# Side-chain substitutions in a minibinder against an LRRcap protein

The target was an LRRcap domain-containing protein from Rhabditida, possibly a single domain of it: MLKNIEVLSLPANAIVEMKGLDNLITLRELYLAQNGIQYIKGLKNNMNLEILDLNYNRLRSISNIHHLQKLTDFWAKKNQLDDMADINELVQLPNLKLVYLEMNPFSECSNYRGKVIRMLPQIEKLDATYCRVSLNFFNSFILSAC

The starting binder had 80 residues: SKNLLMEMKFGDGTFNAEVNDDGEIETMTVPGVTHAEMKKFVSELKKNVKKAKKKFPEKNIKLKVKEEKDGTIEMKLKIT

Folding the sequences together gives this model.
Amino acid sequence: MLKNIEVLSLPANAIVEMKGLDNLITLRELYLAQNGIQYIKGLKNNMNLEILDLNYNRLRSISNIHHLQKLTDFWAKKNQLDDMADINELVQLPNLKLVYLEMNPFSECSNYRGKVIRMLPQIEKLDATYCRVSLNFFNSFILSAC
Amino acid sequence: SKNLLMEMKFGDGTFNAEVNDDGEIETMTVPGVTHAEMKKFVSELKKNVKKAKKKFPEKNIKLKVKEEKDGTIEMKLKIT
């Protein structure tokens, strides 16, 4: 049943418009890579969303996701994002951990990595690489050995 | 409950770590790390190791830290 779906995966399906998602309130993971999506919309009621994959689309902005408080993964590699100010949409997402933003026009800016990491202190990895040396990573192994 | 070996190295602004957790290898590479950030990490790691030694006196916990003249920092942690 569509209303109880937790995972929706529609990569490489020539989708250009996000619609029909608002009633999928149990949705936790949405994979829309390799489509032609230009605008993020239609996620008003998807409050349980944890993973949003929009890699390889045609996005020109990041919008309409600041309400997704459970989001841990935002993937928008290889889009048309050219304004670093768009990253402000992600700043108040407290559970955000894994972000992909490489291969966008703003990714070519000087100190792109440093700027994103400074704007998003809550994230753990940017473009598959750890953002900072974290004591938590090592402490988990220490406690497990003891 | 098993053997742990951590080998960590900081040099030329990059931190590298290899964690051998009883035969299972995990790695971490972090570019763009300042020497000040590394000194803070080393200080906090030493504190946590000291706490672990007190809490688990039956474990053999050894941390070695070596700082070279060129600013390279190497660390090895062994728990058996």

The binder's strands and first helix lay against the target's largely hydrophobic C-terminal helix, which carries Leu135, Phe138, Phe141 and Ile142, and the loop before it. All structures and binding outcomes here were computed, not measured.

Each variant was built on the best design so far, called the template. Substitutions were always in the binder, and the residues they touched belong to the target.

## Valine 33 to phenylalanine

Binder Val33, in a loop, packed against the target's Val133. Due to this substitution, the predicted interaction was undermined. Phenylalanine touched the same residue, so the contacts don't explain the loss. The starting design remained the template.

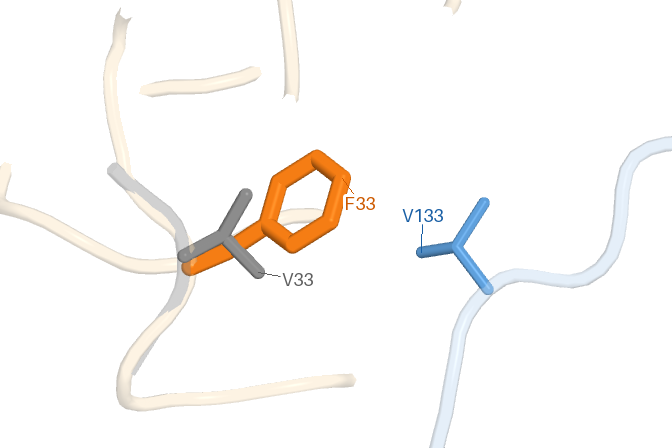
Valine 33 to phenylalanine beside target Val133, with the old binder overlaid on the new pose (old side chain gray, new orange, target blue). The close-ups each come from a single predicted structure, whose polar contacts are dashed; the description keeps to bonds found in a majority of the models.

## Methionine 28 to phenylalanine, lysine 59 to leucine

Met28, on the third strand, contacted Tyr130, Phe137 and Phe138, while loop residue Lys59 touched Cys146 and hydrogen-bonded to Ala145's backbone. The predicted change in binding was a large decrease, and no reliable pose emerged. A rigid ring may fit poorly where methionine could bend, and leucine's side chain cannot hydrogen-bond.

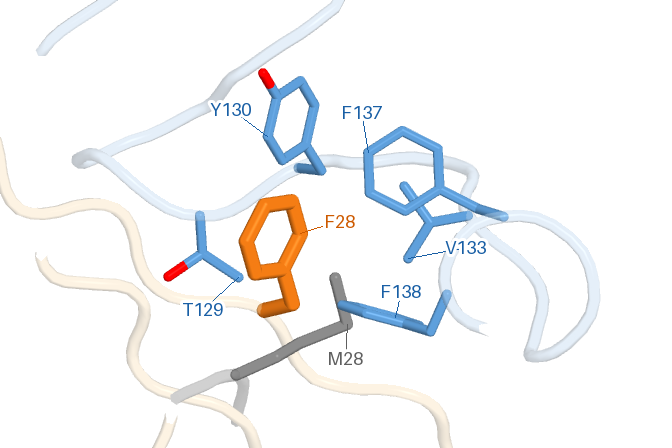
Methionine 28 to phenylalanine, with target Tyr130, Phe137 and Phe138.

## Aspartate 21 to leucine, glutamate 26 to histidine, leucine 45 to valine, asparagine 48 to leucine

Strand residues Asp21 and Glu26 lay against Phe141. On the first helix, Leu45 touched Leu135 and Asn48 hydrogen-bonded to Asn139. This variant's predicted binding was stronger than the template's, and it became the new template.

Leu21 and His26 both met Phe141, with Leu21 also reaching Ala145. Leu48 contacted Leu135 and Asn139, while Val45 only grazed Leu135. Binder Thr27 gained hydrogen bonds to Thr129 and Tyr130, although binder Val33 slipped from Val133. Removing two negative charges beside an aromatic ring plausibly helped, but no substitution can be credited alone.

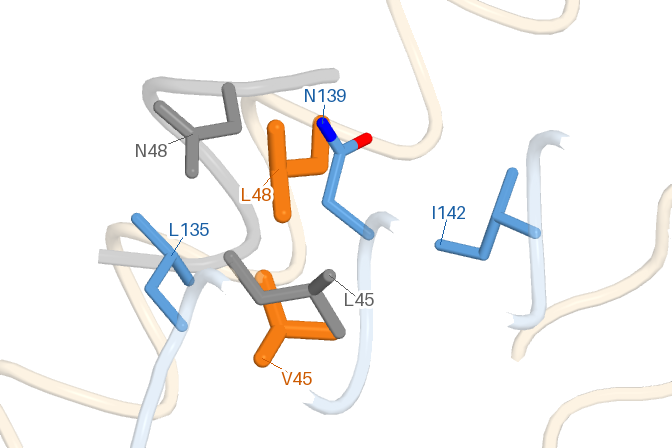
Asparagine 48 to leucine and leucine 45 to valine, with target Leu135, Asn139 and Ile142.

## Leucine 4 to phenylalanine, phenylalanine 15 to isoleucine

Leu4, on the first strand, touched Phe141, Ile142 and Ala145, and Phe15, on the second, touched Val133 and Phe138. Due to these substitutions, the modelled interaction was undermined. Phe4 lost Ile142 and Ile15 lost Phe138, suggesting a poorer fit around the target helix. Neither was kept.

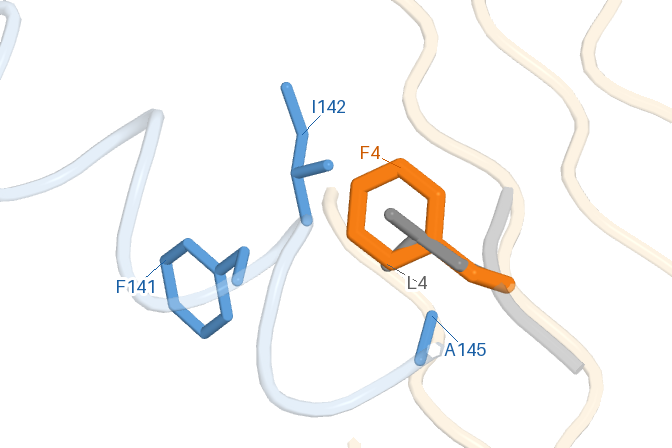
Leucine 4 to phenylalanine, with target Phe141, Ile142 and Ala145.

## Glycine 32 to glutamate, alanine 52 to valine

Loop residue Gly32 had no consistent partner, and Ala52, on the first helix, just brushed Ile142. The predicted change in binding was an increase, and both substitutions joined the template.

Glu32 formed a salt bridge with Arg118 and a hydrogen bond with Asn111. Val52 packed against Ile142, as did binder Leu48. Charge pairing, fuller hydrophobic packing or both could explain the gain.

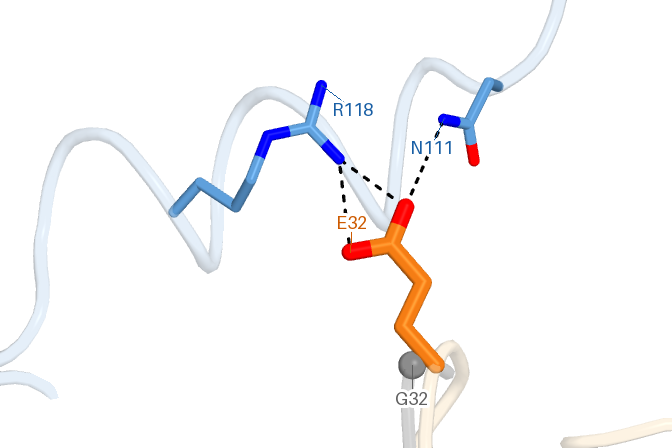
Glycine 32 to glutamate, with target Asn111 and Arg118.

## Valine 33 to phenylalanine in the current template

By now, Val33 made only glancing contact with Val133. This variant's predicted binding was stronger than the template's, so Phe33 was carried forward. The ring restored packing against Val133, which binder Met28 now also reached. Extra bulk had hurt when valine already made that contact, so it probably helped here because a gap had opened.

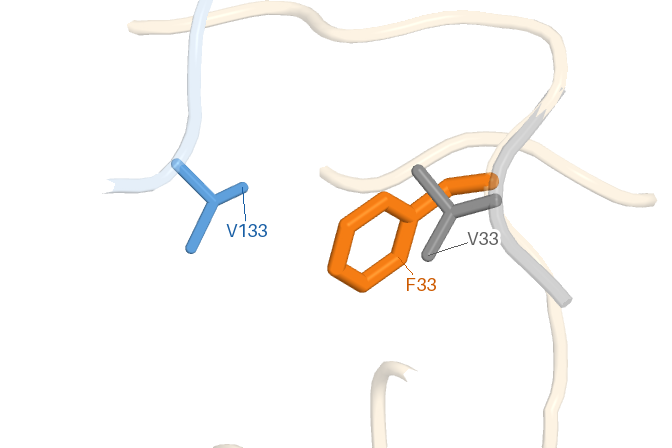
Valine 33 to phenylalanine, with target Val133.

## Phenylalanine 56 to alanine

Loop residue Phe56 rested on the target's terminal Cys146. Due to this substitution, the predicted interaction was severely undermined, leaving no dependable pose. The ring may have covered the end of the target helix or supported the binder's own loop, jobs a methyl group would do poorly.

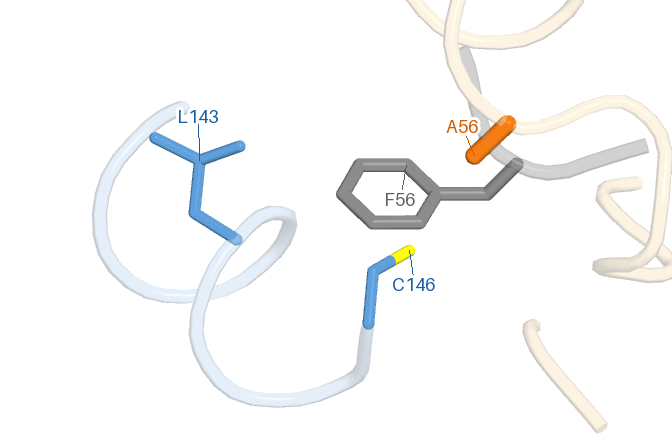
Phenylalanine 56 to alanine, overlaid on the earlier pose, with target Leu143 and Cys146.

## Alanine 17 to threonine, proline 31 to asparagine

Ala17, on the second strand, faced Phe138, and Pro31, on the third, lay against Arg113, Gly114 and Ile117. The computed change in binding was a steep decrease, with the binder's placement uncertain. Both substitutions put polar groups into packed positions, and either could have been responsible.

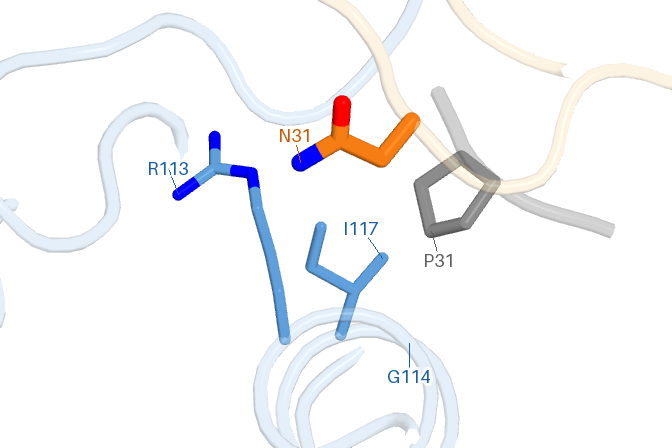
Proline 31 to asparagine, with target Arg113, Gly114 and Ile117.

## Leucine 4 to isoleucine, valine 30 to isoleucine

Leu4 touched Phe141, Ile142 and Ala145, while third-strand Val30 contacted Cys131, Arg132 and Val133. This variant's predicted binding was far weaker than the template's. Ile30 kept its partners, but Ile4 lost Ile142, as phenylalanine had. Binder Phe15, Ala17 and Val19 all lost Phe138, suggesting that small shape changes had shifted the sheet.

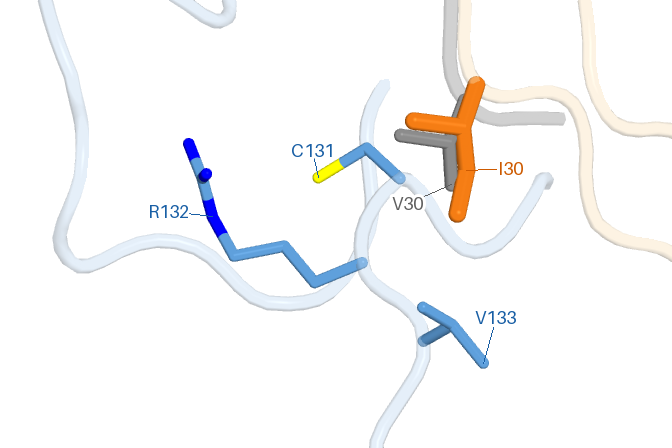
Valine 30 to isoleucine, with target Cys131, Arg132 and Val133.

## Methionine 8 to arginine, alanine 17 to valine, leucine 48 to phenylalanine, isoleucine 79 to threonine

Met8 and Ala17 contacted Phe138, and Leu48 touched Leu135, Asn139 and Ile142. Ile79, on the fifth strand, met Ile142, Ala145 and Cys146. Due to these substitutions, the predicted interaction was badly undermined, and no trustworthy pose remained. Charge, bulk and polarity entered the hydrophobic center together, so their effects cannot be separated.

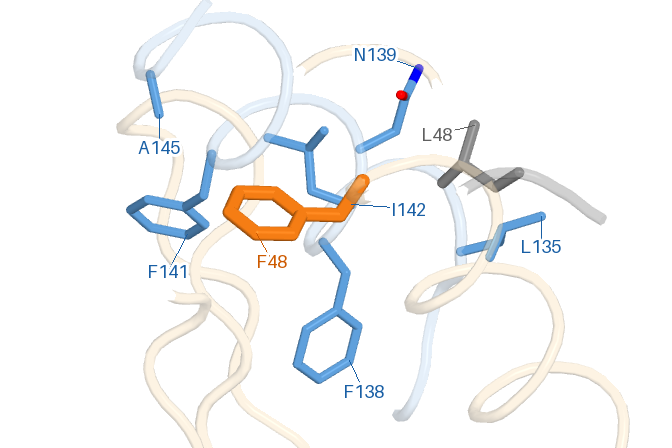
Leucine 48 to phenylalanine, overlaid on the earlier pose, with target Leu135, Asn139 and Ile142.

## Lysine 2 to glutamate, leucine 21 to isoleucine, phenylalanine 41 to tyrosine, glutamate 44 to aspartate

Lys2 skimmed Ser144 and Ala145, and Leu21 touched Phe141. On the first helix, Phe41 contacted Val133 and Phe138, and Glu44 met Leu135. The predicted change in binding was a large decrease.

Glu2 hydrogen-bonded to Ser144, Tyr41 hydrogen-bonded to Ser134's backbone, and Asp44 kept Leu135. Ile21 left Phe141 for Ser144. The new bonds may not have repaid the lost packing and the cost of shielding polar groups from water.

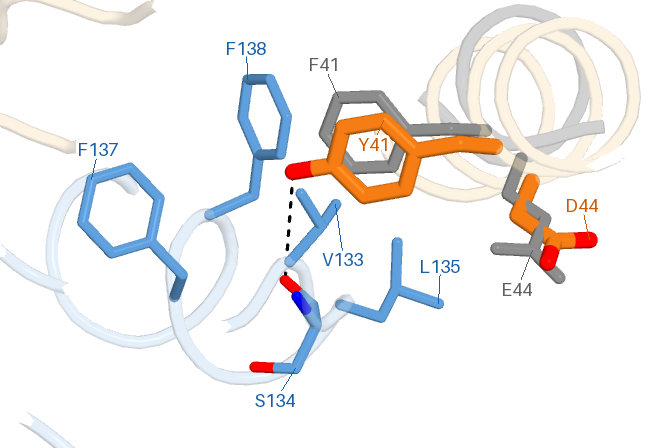
Phenylalanine 41 to tyrosine and glutamate 44 to aspartate, with target Ser134, Leu135 and Phe138.

## Glutamate 32 to asparagine, valine 45 to isoleucine, leucine 48 to histidine, phenylalanine 56 to valine

Glu32 paired with Arg118 and Asn111, Val45 grazed Leu135, Leu48 touched Leu135, Asn139 and Ile142, and Phe56 met Cys146. This variant's predicted binding was weaker than the template's. Ile45 picked up Leu135 as His48 lost it, and Val56 kept Cys146. Neutral Asn32 gave up both the salt bridge and the hydrogen bond, a likely contributor.

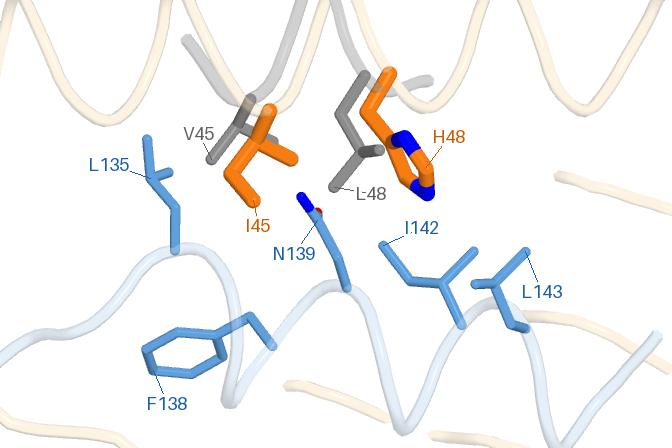
Leucine 48 to histidine and valine 45 to isoleucine, with target Leu135, Asn139 and Ile142.

## Valine 19 to arginine, threonine 29 to tyrosine

Val19, on the second strand, touched Phe138 and Phe141. Thr29, on the third, hydrogen-bonded through its backbone to Arg113 and Tyr130. Due to these substitutions, the modelled interaction was deeply undermined, with no credible pose. Arginine may have buried a charge, or tyrosine may have crowded the backbone pairing.

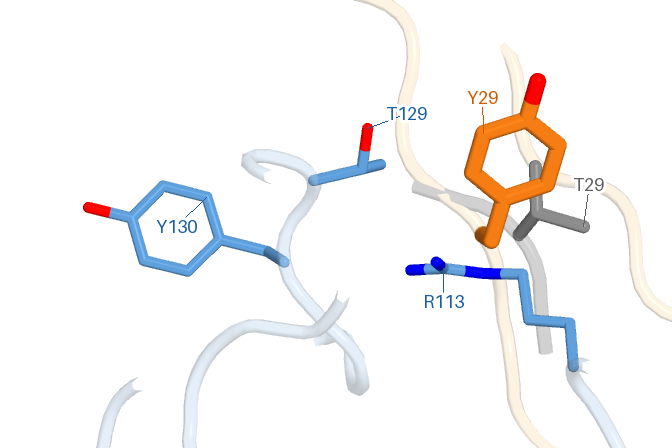
Threonine 29 to tyrosine, with target Arg113, Thr129 and Tyr130.

## Methionine 6 to leucine

Met6, on the first strand, contacted both Phe138 and Phe141. The predicted change in binding was a large decrease. Leucine retained only Phe138, and binder Leu21 also lost Phe141. Methionine's longer, flexible chain probably spanned the two rings in a way branched leucine could not.

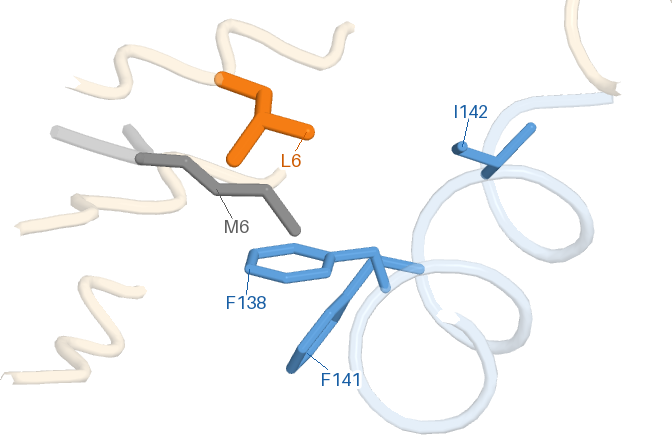
Methionine 6 to leucine, with target Phe138, Phe141 and Ile142.

## Proline 31 to serine, glutamate 32 to glycine, phenylalanine 33 to valine, valine 52 to alanine

Pro31 lay against Arg113, Gly114 and Ile117, Glu32 paired with Arg118 and Asn111, Phe33 touched Val133, and Val52 touched Ile142. This variant's predicted binding was much weaker than the template's.

Ser31 hydrogen-bonded to Arg113 but lost proline's packing. The other substitutions restored starting residues that made little contact, and binder Thr27 lost its hydrogen bonds. Undoing the earlier gains probably accounted for part of the drop.

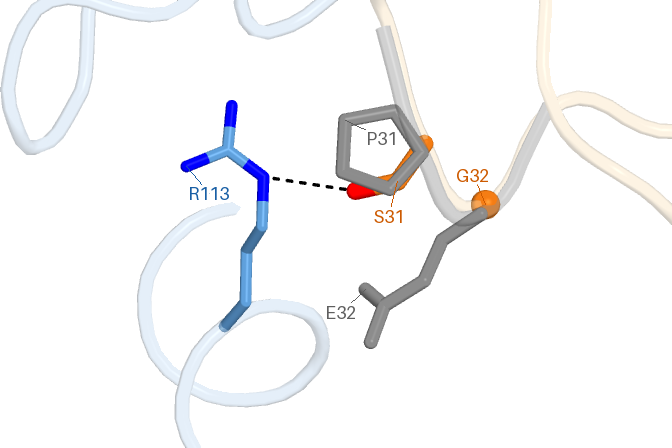
Proline 31 to serine and glutamate 32 to glycine near target Arg113, with the old binder overlaid on the new pose.

## Proline 31 to isoleucine

Pro31 again started against Arg113, Gly114 and Ile117. Due to this substitution, the predicted interaction was sharply undermined. Isoleucine exchanged Arg113 for Arg118, and binder Glu32 lost its bond to Asn111. Since variants with polar and hydrophobic replacements all fared poorly, proline's compact, backbone-restraining ring may be what mattered.

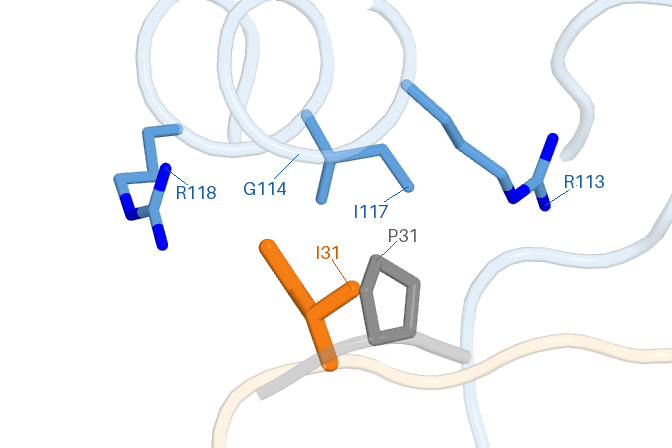
Proline 31 to isoleucine, with target Arg113, Gly114, Ile117 and Arg118.

## What this target wants

The best design was the sixth variant, carrying Leu21, His26, Glu32, Phe33, Val45, Leu48 and Val52. Its interface was confidently modelled, and its predicted binding far exceeded that of the start.

Its sequence was: SKNLLMEMKFGDGTFNAEVNLDGEIHTMTVPEFTHAEMKKFVSEVKKLVKKVKKKFPEKNIKLKVKEEKDGTIEMKLKIT

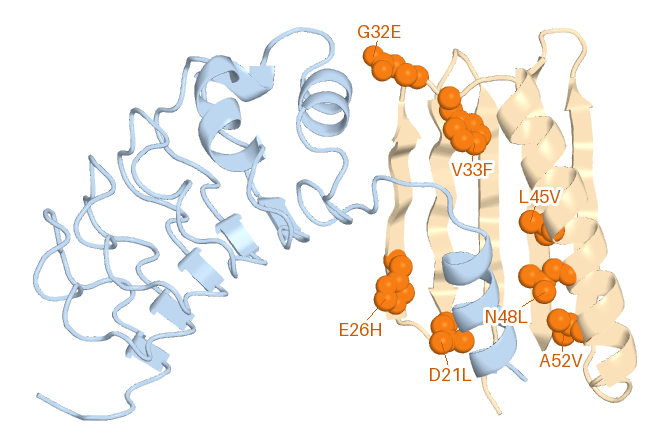
The final complex, with the target pale blue, the binder pale orange and changed side chains as orange spheres.

The predictions favor a closely fitted hydrophobic surface around the target's Phe138, Phe141 and Ile142. In the binder, that meant flexible methionines at 6, 8 and 28, small Ala17, aromatic Phe15 and Phe41, and aliphatic residues at 4, 19, 21, 48, 52 and 79, with Phe56 covering the target's Cys146. Many of these were tested only in combination.

Beside that patch, they favor backbone pairing of binder Thr27 and Thr29 with the target's Tyr130, proline at 31, and a negative charge at 32 facing the target's Arg118. Phenylalanine at 33 was favored only once valine no longer packed against the target's Val133.

The predictions argue against adding charge or polarity to the hydrophobic center, trading packing for hydrogen bonds, and treating similar hydrophobic side chains as interchangeable.